The binder covers a surface built largely from β-strands, rich in aromatic and aliphatic side chains and bordered by loops and short helices. It belongs to a polymer-forming cytoskeletal protein from Caenimonas sedimenti.

Target: MSRTARSSRPRRSTSLTEETCPQWQVAFDPVAMNVVNRIAAGTIQVGSIRCSGGLVVEGRIEGSVEVVGGPLWLLASGEIQGKVTVEGDAYLMGTIHSAPDGTLSEVYARGVAYLCETLQAKANVTAQALQTFHGMLVYGKLRTFKQMQDEAAQASNAACAKPSAAPVPDAARASAPHQRVPELA

Starting design, a helical minibinder of 67 residues: SKEREYLSILARMAGLMRYARPRLQEIAAAAAEEGEEEAAEEDEELQRGFARQLRRYERRLRAVYSQ

Folding the sequences together gives this model.
């Protein structure tokens, strides 16, 4: 039984190709993406960087990254260690490292975070929406901002409503509070 | 210009991800709900096709400034 790919596949390529799908036309407007900043391969940026306009990372960033007014592109060769805040979408294909002490990096994207096949991340990722692709590896939490808000509401209710005389051995209350952004951010 | 070509390729990569996202979600939901092996195989094939196309764009992207 040789189930070689003899075109039995649904023509998903037809629905995935740019040439056959008009909705791709918005995505073909490079000016609208406003990507104007580039960390080239071989560059190591250490410290805080704040970009007005989108940022594409081919090299390495160690520290804090803030991107406003455009998306973040972490290409497959790119590396980041630290805290990342993106006003728009984040396209994550490269490597995100934990700190030397093991502390996970943090990624916040106010748009969609695309977690692509080549992504290897030791990070928590919080976004307006998450899109995961086959093969991505994330060692950390993946949450939407709505999920984070719901977790904060649950923690607040538990603190108020339950004078817990019953000792419930829950690991769940160990570290959740500082992830709560009850109104912040 | 090289900058324009670079940005054009990024825009195509964005379109691929934005268009493929709802389709992949539909396939994953159908597979989970049906428990069908054929739906799971179709989803894997679609994701591999997406990944292959994305890698082609990434190779072109790297070539833009490597002269």
């Amino acid at each position: 039984m040789s189930r070689t790919a003899r075109s039995s596949r649904p023509r998903r390529s037809t629905s995935l190709t740019e040439e056959t799908c008009p909705q791709w036309q918005v995505a073909f407007d490079p000016v609208a993406m406003n990507v104007v900043n580039r960390i080239a391969a071989g560059t190591i940026q250490v410290g805080s960087i704040r970009c007005s306009g989108g940022l594409v990372v081919e090299g390495r960033i160690e520290g804090s990254v803030e991107v406003v007014g455009g998306p973040l592109w972490l290409l497959a060769s790119g590396e980041i260690q630290g805290k990342v805040t993106v006003e728009g979408d984040a396209y994550l294909m490269g490597t995100i490292h934990s700190a030397p002490d093991g502390t996970l990096s943090e990624v916040y994207a106010r748009g969609v975070a695309y977690l692509c096949e080549t992504l290897q991340a030791k990070a928590n990722v919080t976004a307006q929406a998450l899109q995961t692709f086959h093969g991505m590896l994330v060692y950390g939490k993946l949450r939407t901002f709505k999920q984070m808000q719901d977790e904060a509401a649950q923690a607040s209710n538990a603190a108020c409503a339950k004078p817990s005389a019953a000792p419930v051995p829950d690991a769940a209350r160990a570290s959740a509070p500082h992830q709560r952004v009850p109104e912040l951010a | 210009s090289k900058e324009r070509e670079y940005l054009s390729i990024l825009a195509r990569m964005a379109g691929l991800m934005r268009y493929a996202r709802p389709r992949l979600q539909e396939i994953a939901a159908a597979a989970a709900e049906e428990g069908e092996e054929e739906a799971a195989e179709e989803d894997e094939e679609l994701q591999r096709g997406f990944a292959r196309q994305l890698r082609r764009y990434e190779r072109r992207l790297r070539a833009v400034y490597s002269q």

All structures and binding effects here come from computation, not experiment. Each step makes substitutions in the parent sequence, the best design so far, and is compared with it.

## Step 1: A11S + L54M

What happens with A11S + L54M, one substitution in each binder helix?

Prediction: The variant binds about as tightly as the parent sequence, which stays. Ala11 rests against the target's Phe28 and Pro30, while serine keeps only Phe28. Leu54 lies against target Met93, which methionine only grazes. New contacts elsewhere may offset these losses.

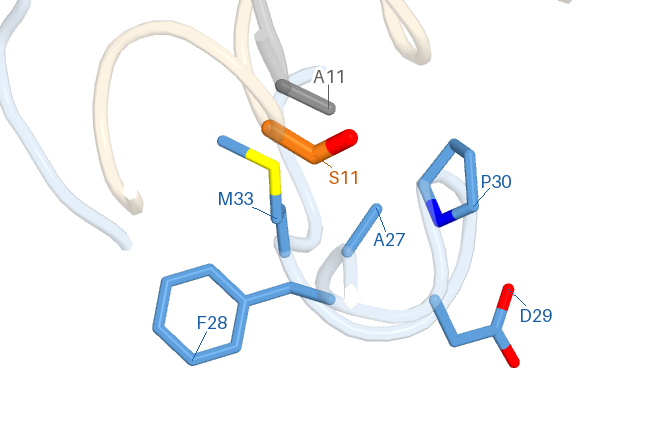
A11S near target Phe28 and Pro30, with the old side chain gray, the new one orange and target residues blue. Each close-up shows one of several predicted models, with close polar atoms joined by dashes; the text goes by what most predictions agree on, which may be fewer bonds.

## Step 2: R12Q

Does removing a charge from helix 1 with R12Q matter?

Prediction: Binding is essentially unchanged, and Arg12 stays. Glutamine gives up a salt bridge to target Glu18 and contact with target Phe28, which suggests that these interactions add little.

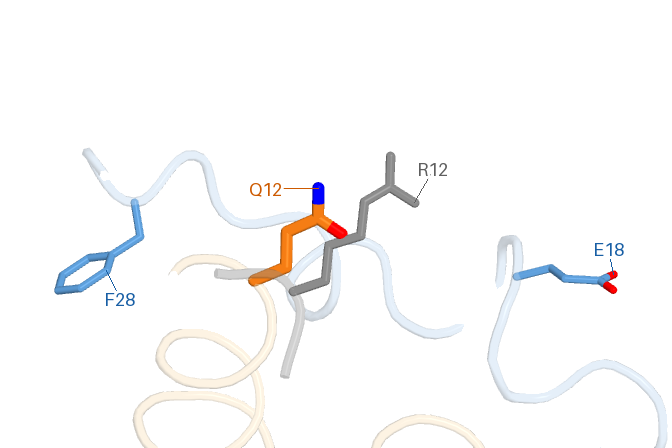
R12Q beside target Glu18 and Phe28.

## Step 3: F50Y

What does adding a hydroxyl through F50Y do in helix 2?

Prediction: It binds about equally well and is not kept. Both rings meet target Phe133, and tyrosine also reaches target Leu16 without evident benefit.

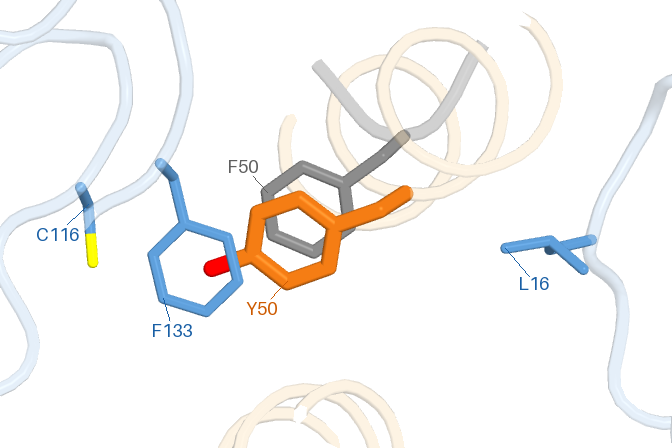
F50Y with target Leu16, Cys116 and Phe133.

## Step 4: M17F + L46Y

How does the design fare with two new aromatic rings, M17F + L46Y?

Prediction: It is predicted to bind more tightly and becomes the parent sequence. In helix 1, Met17 sits among the target's Tyr91, Met93, Tyr114, Cys116 and Phe133. Phenylalanine keeps them all and adds target Trp73. In helix 2, Tyr46 reaches target Leu16, where leucine had no lasting partner.

A rigid ring plausibly suits the aromatic surroundings of position 17, but the substitutions come together, so neither can take the credit alone.

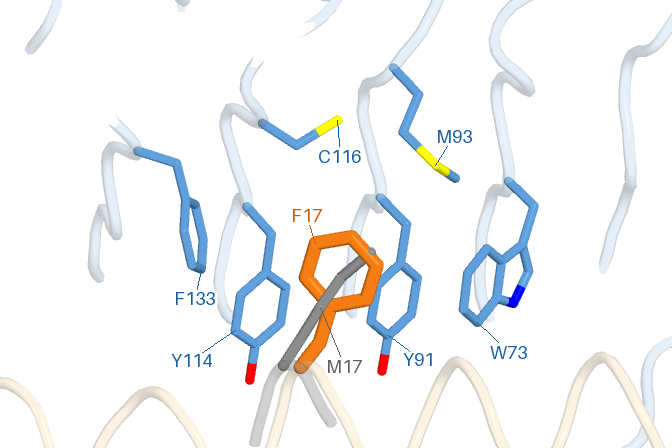
M17F among target Trp73, Tyr91, Met93, Tyr114, Cys116 and Phe133.

## Step 5: E58L

What follows when E58L replaces an acid in binder helix 2?

Prediction: The design binds more tightly, and Leu58 is carried forward. Glutamate only brushes the target's Ala76 and Met93, whereas leucine settles against Met93. A nonpolar side chain probably suits that methionine better than a charge does. The binder also shifts and sheds some other contacts, so the effect may not be purely local.

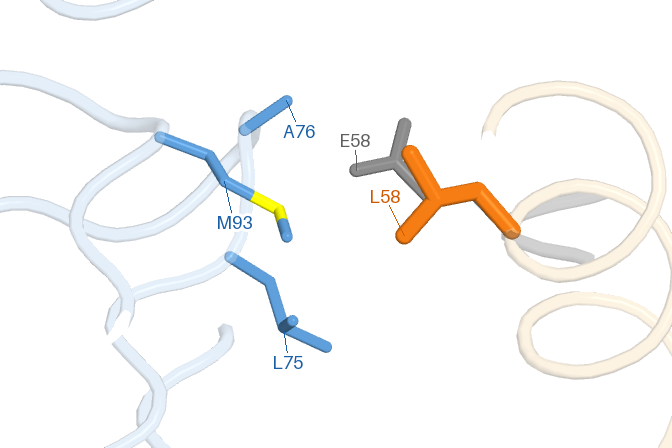
E58L near target Leu75, Ala76 and Met93.

## Step 6: R18S

Does shortening a helix 1 side chain with R18S change anything?

Prediction: Affinity holds level, and the parent sequence stands. Serine touches target Phe28 as arginine does, so length and charge seem dispensable here.

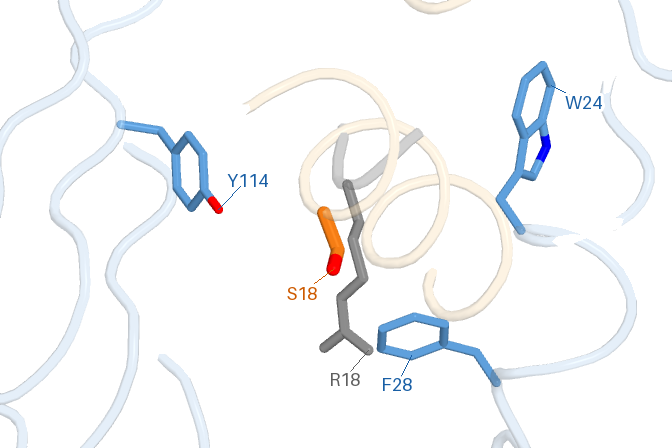
R18S with target Trp24, Phe28 and Tyr114.

## Step 7: Y6E + R18F

What if helix 1 loses one ring and gains another, through Y6E + R18F?

Prediction: This pair is predicted to bind far more weakly and is dropped. In the parent sequence, Tyr6 lies against the target's Arg38 and Val56 and hydrogen-bonds to its Glu58, while Arg18 touches target Phe28. The variant cannot be placed reliably, so its contacts are unknown. Trading a ring for a negative charge near a target acid could be costly, but Phe18 may also be responsible.

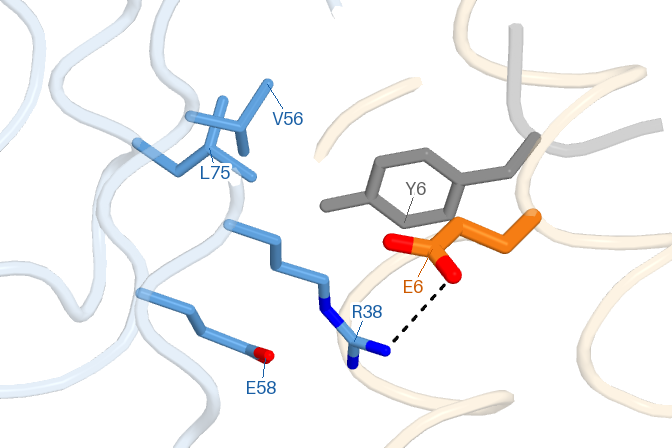
Y6E near target Arg38, Val56 and Glu58.

## Step 8: Q25M + Y46K

How do the helices respond to one substitution each, Q25M + Y46K?

Prediction: The variant binds much more weakly, and neither substitution is kept. Binder Gln25 skims target Gln131, while methionine finds no stable partner. Lys46 gives up tyrosine's contact with target Leu16 and only grazes the target's Gln23 and Trp24. The binder moves, and its Arg21 leaves target Val112 and Tyr114. Losing the ring at 46 may contribute, though this pair does not isolate it.

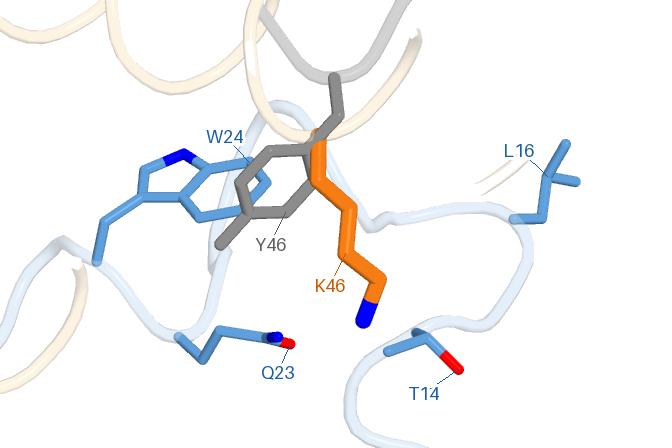
Y46K with target Leu16, Gln23 and Trp24.

## Step 9: E45R

What does the charge reversal E45R do in helix 2?

Prediction: With Arg45 the design is predicted to bind more tightly, making it the new parent sequence. Neither side chain holds a steady contact with the target, so direct contacts do not explain the gain. The effect may be indirect: binder Asp43 gains a hydrogen bond to target His134, and binder Arg21 and Gln47 meet target Gln131 and Phe133, respectively.

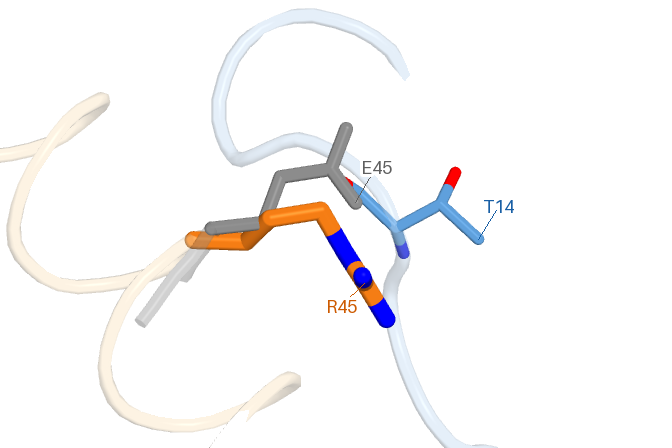
E45R near target Thr14.

## Step 10: E42W

What comes of introducing a large ring with E42W?

Prediction: The design binds far more weakly, so Glu42 stays. This helix 2 glutamate has no regular partner, while tryptophan reaches the target's Arg12, Ser13 and Leu16. However, the binder shifts, and its Ala11, Tyr19 and Arg21 lose target Met33, Trp24 and Tyr114, respectively. The new contacts appear to come at the expense of helix 1's fit.

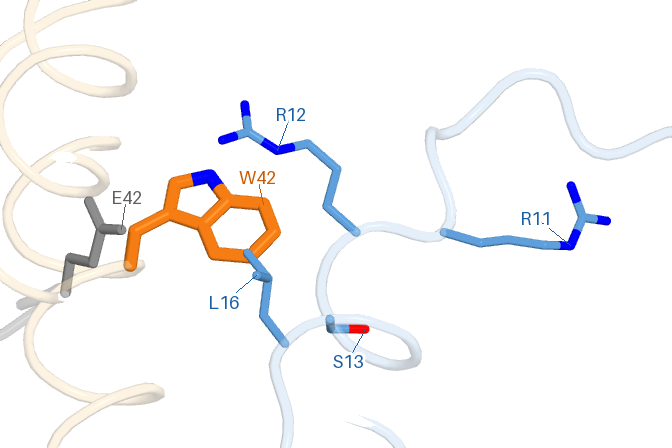
E42W beside target Arg12, Ser13 and Leu16.

## Step 11: A51R

Does another positive charge in helix 2, A51R, alter binding?

Prediction: There is no appreciable change, and Ala51 remains. Alanine hardly reaches target Glu117, whereas arginine forms a salt bridge with it. Meanwhile binder Ala11 loses target Phe28 and Met33, which may cancel any benefit.

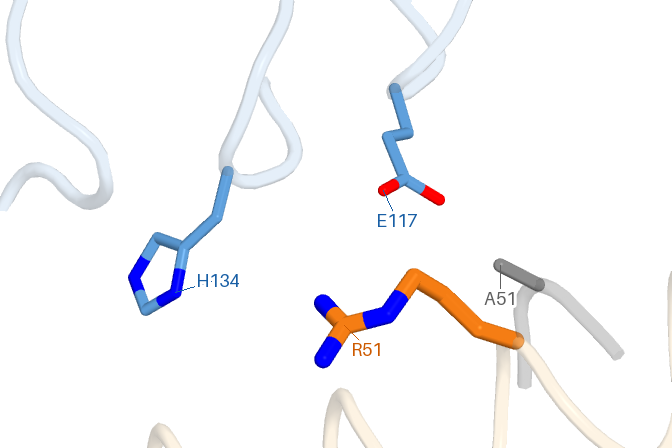
A51R with target Glu117 and His134.

## Step 12: A11Q

How does helix 1 take a longer, polar side chain, A11Q?

Prediction: It binds about as tightly as before and is not adopted. Ala11 touches the target's Phe28, Pro30 and Met33, while glutamine retains only Met33. The binder shifts and its Tyr19 leaves target Trp24, at no clear cost.

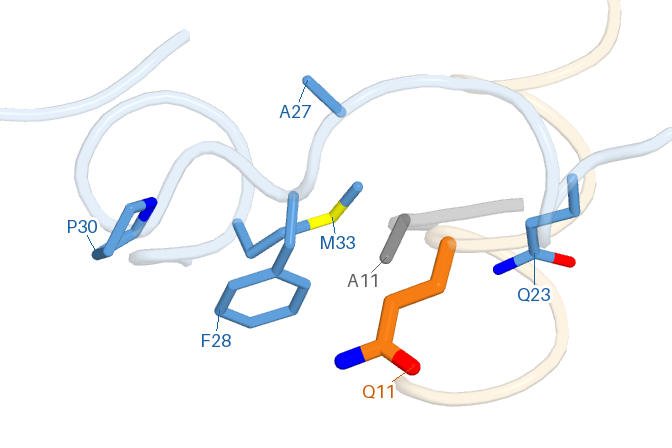
A11Q near target Phe28, Pro30 and Met33.

## Step 13: A11E

And what about an acid at the same position, A11E?

Prediction: Binding is again comparable, and alanine stays. Glutamate keeps only target Pro30, and the shifted binder once more loses the contact between its Tyr19 and target Trp24. Together with serine and glutamine, this suggests a tolerant position.

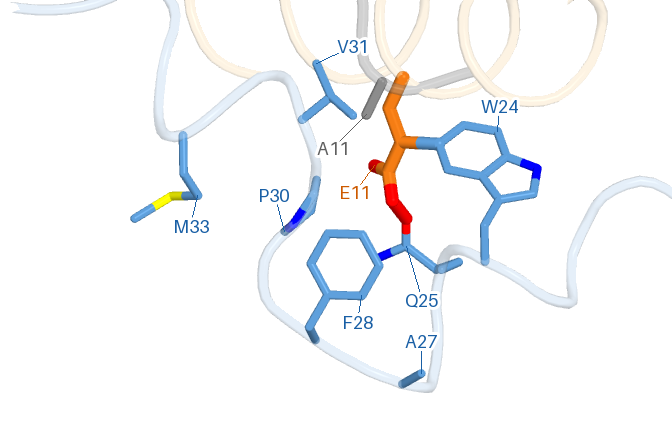
A11E near target Phe28, Pro30 and Met33.

## Step 14: L61F

What is the effect of L61F, a bulkier hydrophobic residue in helix 2?

Prediction: The variant is predicted to bind more weakly and is set aside. Leucine just brushes target Leu75, while phenylalanine presses against both Leu75 and Val56. Binder Tyr6 loses its hydrogen bond to target Glu58, and binder Tyr19 loses target Trp24. The ring may crowd Tyr6, which also uses target Val56.

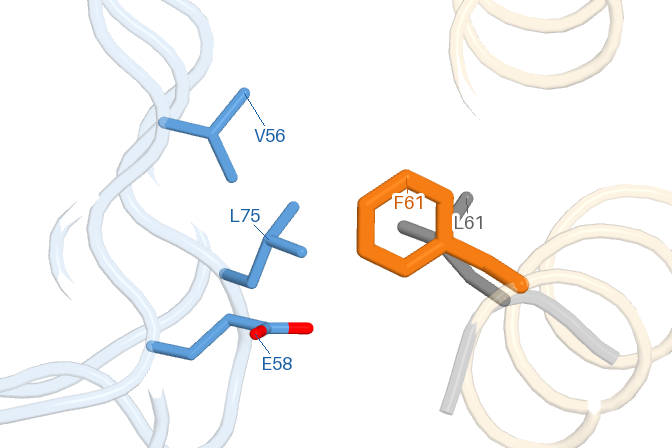
L61F with target Val56, Glu58 and Leu75.

## Step 15: R12L

Does making a helix 1 position nonpolar with R12L make a difference?

Prediction: Affinity stays much the same, as does the choice of parent sequence. Leucine rests on target Gln25, which arginine now only grazes. As with glutamine earlier, the identity of binder residue 12 seems to matter little.

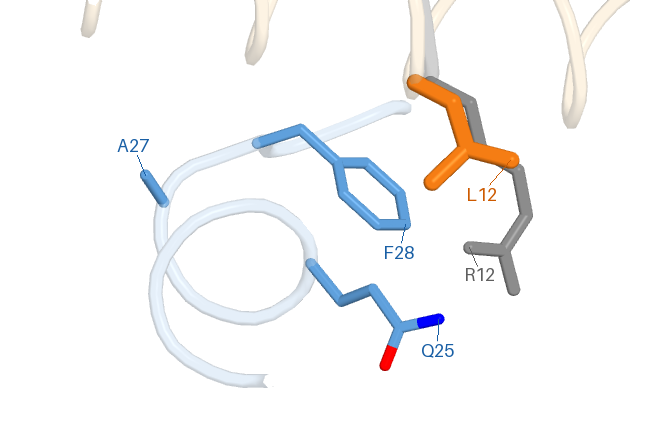
R12L beside target Gln25, Ala27 and Phe28.

## What this target wants

The best design carries M17F + E45R + L46Y + E58L and is predicted to bind far more tightly than the start, with a confidently modelled interface.

Final design: SKEREYLSILARMAGLFRYARPRLQEIAAAAAEEGEEEAAEEDERYQRGFARQLRRYLRRLRAVYSQ

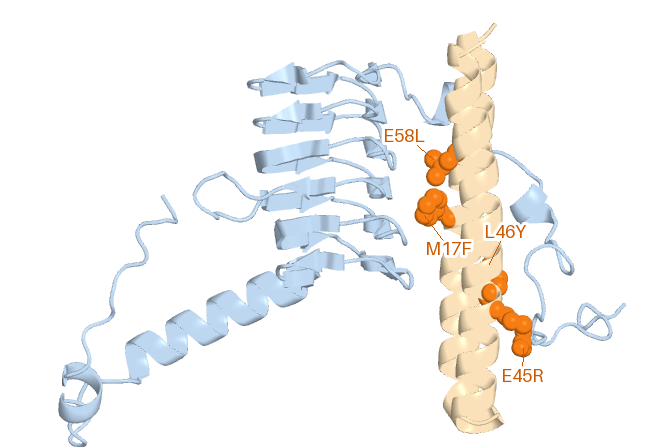
The final complex, with the target pale blue, the binder pale orange and side chains that differ from the start as orange spheres.

The predictions favor a nonpolar binder face over the target's strands. Phe17 occupies the aromatic patch, Leu10, Met13 and Ala14 cover target Trp73, and Ala20, Leu24 and Phe50 surround target Phe133. They favor leucine over glutamate at binder position 58, against target Met93, and aromatic residues at 17 and 46 as a pair. Arginine is preferred to glutamate at 45, apparently indirectly. Tyr6, with its ring and hydrogen bond, looks worth preserving.

Binder positions 11, 12 and 51 accept the alternatives tried without predicted gain, as do 18 with serine and 50 with tyrosine. The predictions disfavor tryptophan at 42, phenylalanine at 61, and the pairs that remove Tyr6 or Tyr46. Added bulk seems best avoided where its new contacts displace those that helix 1 already makes.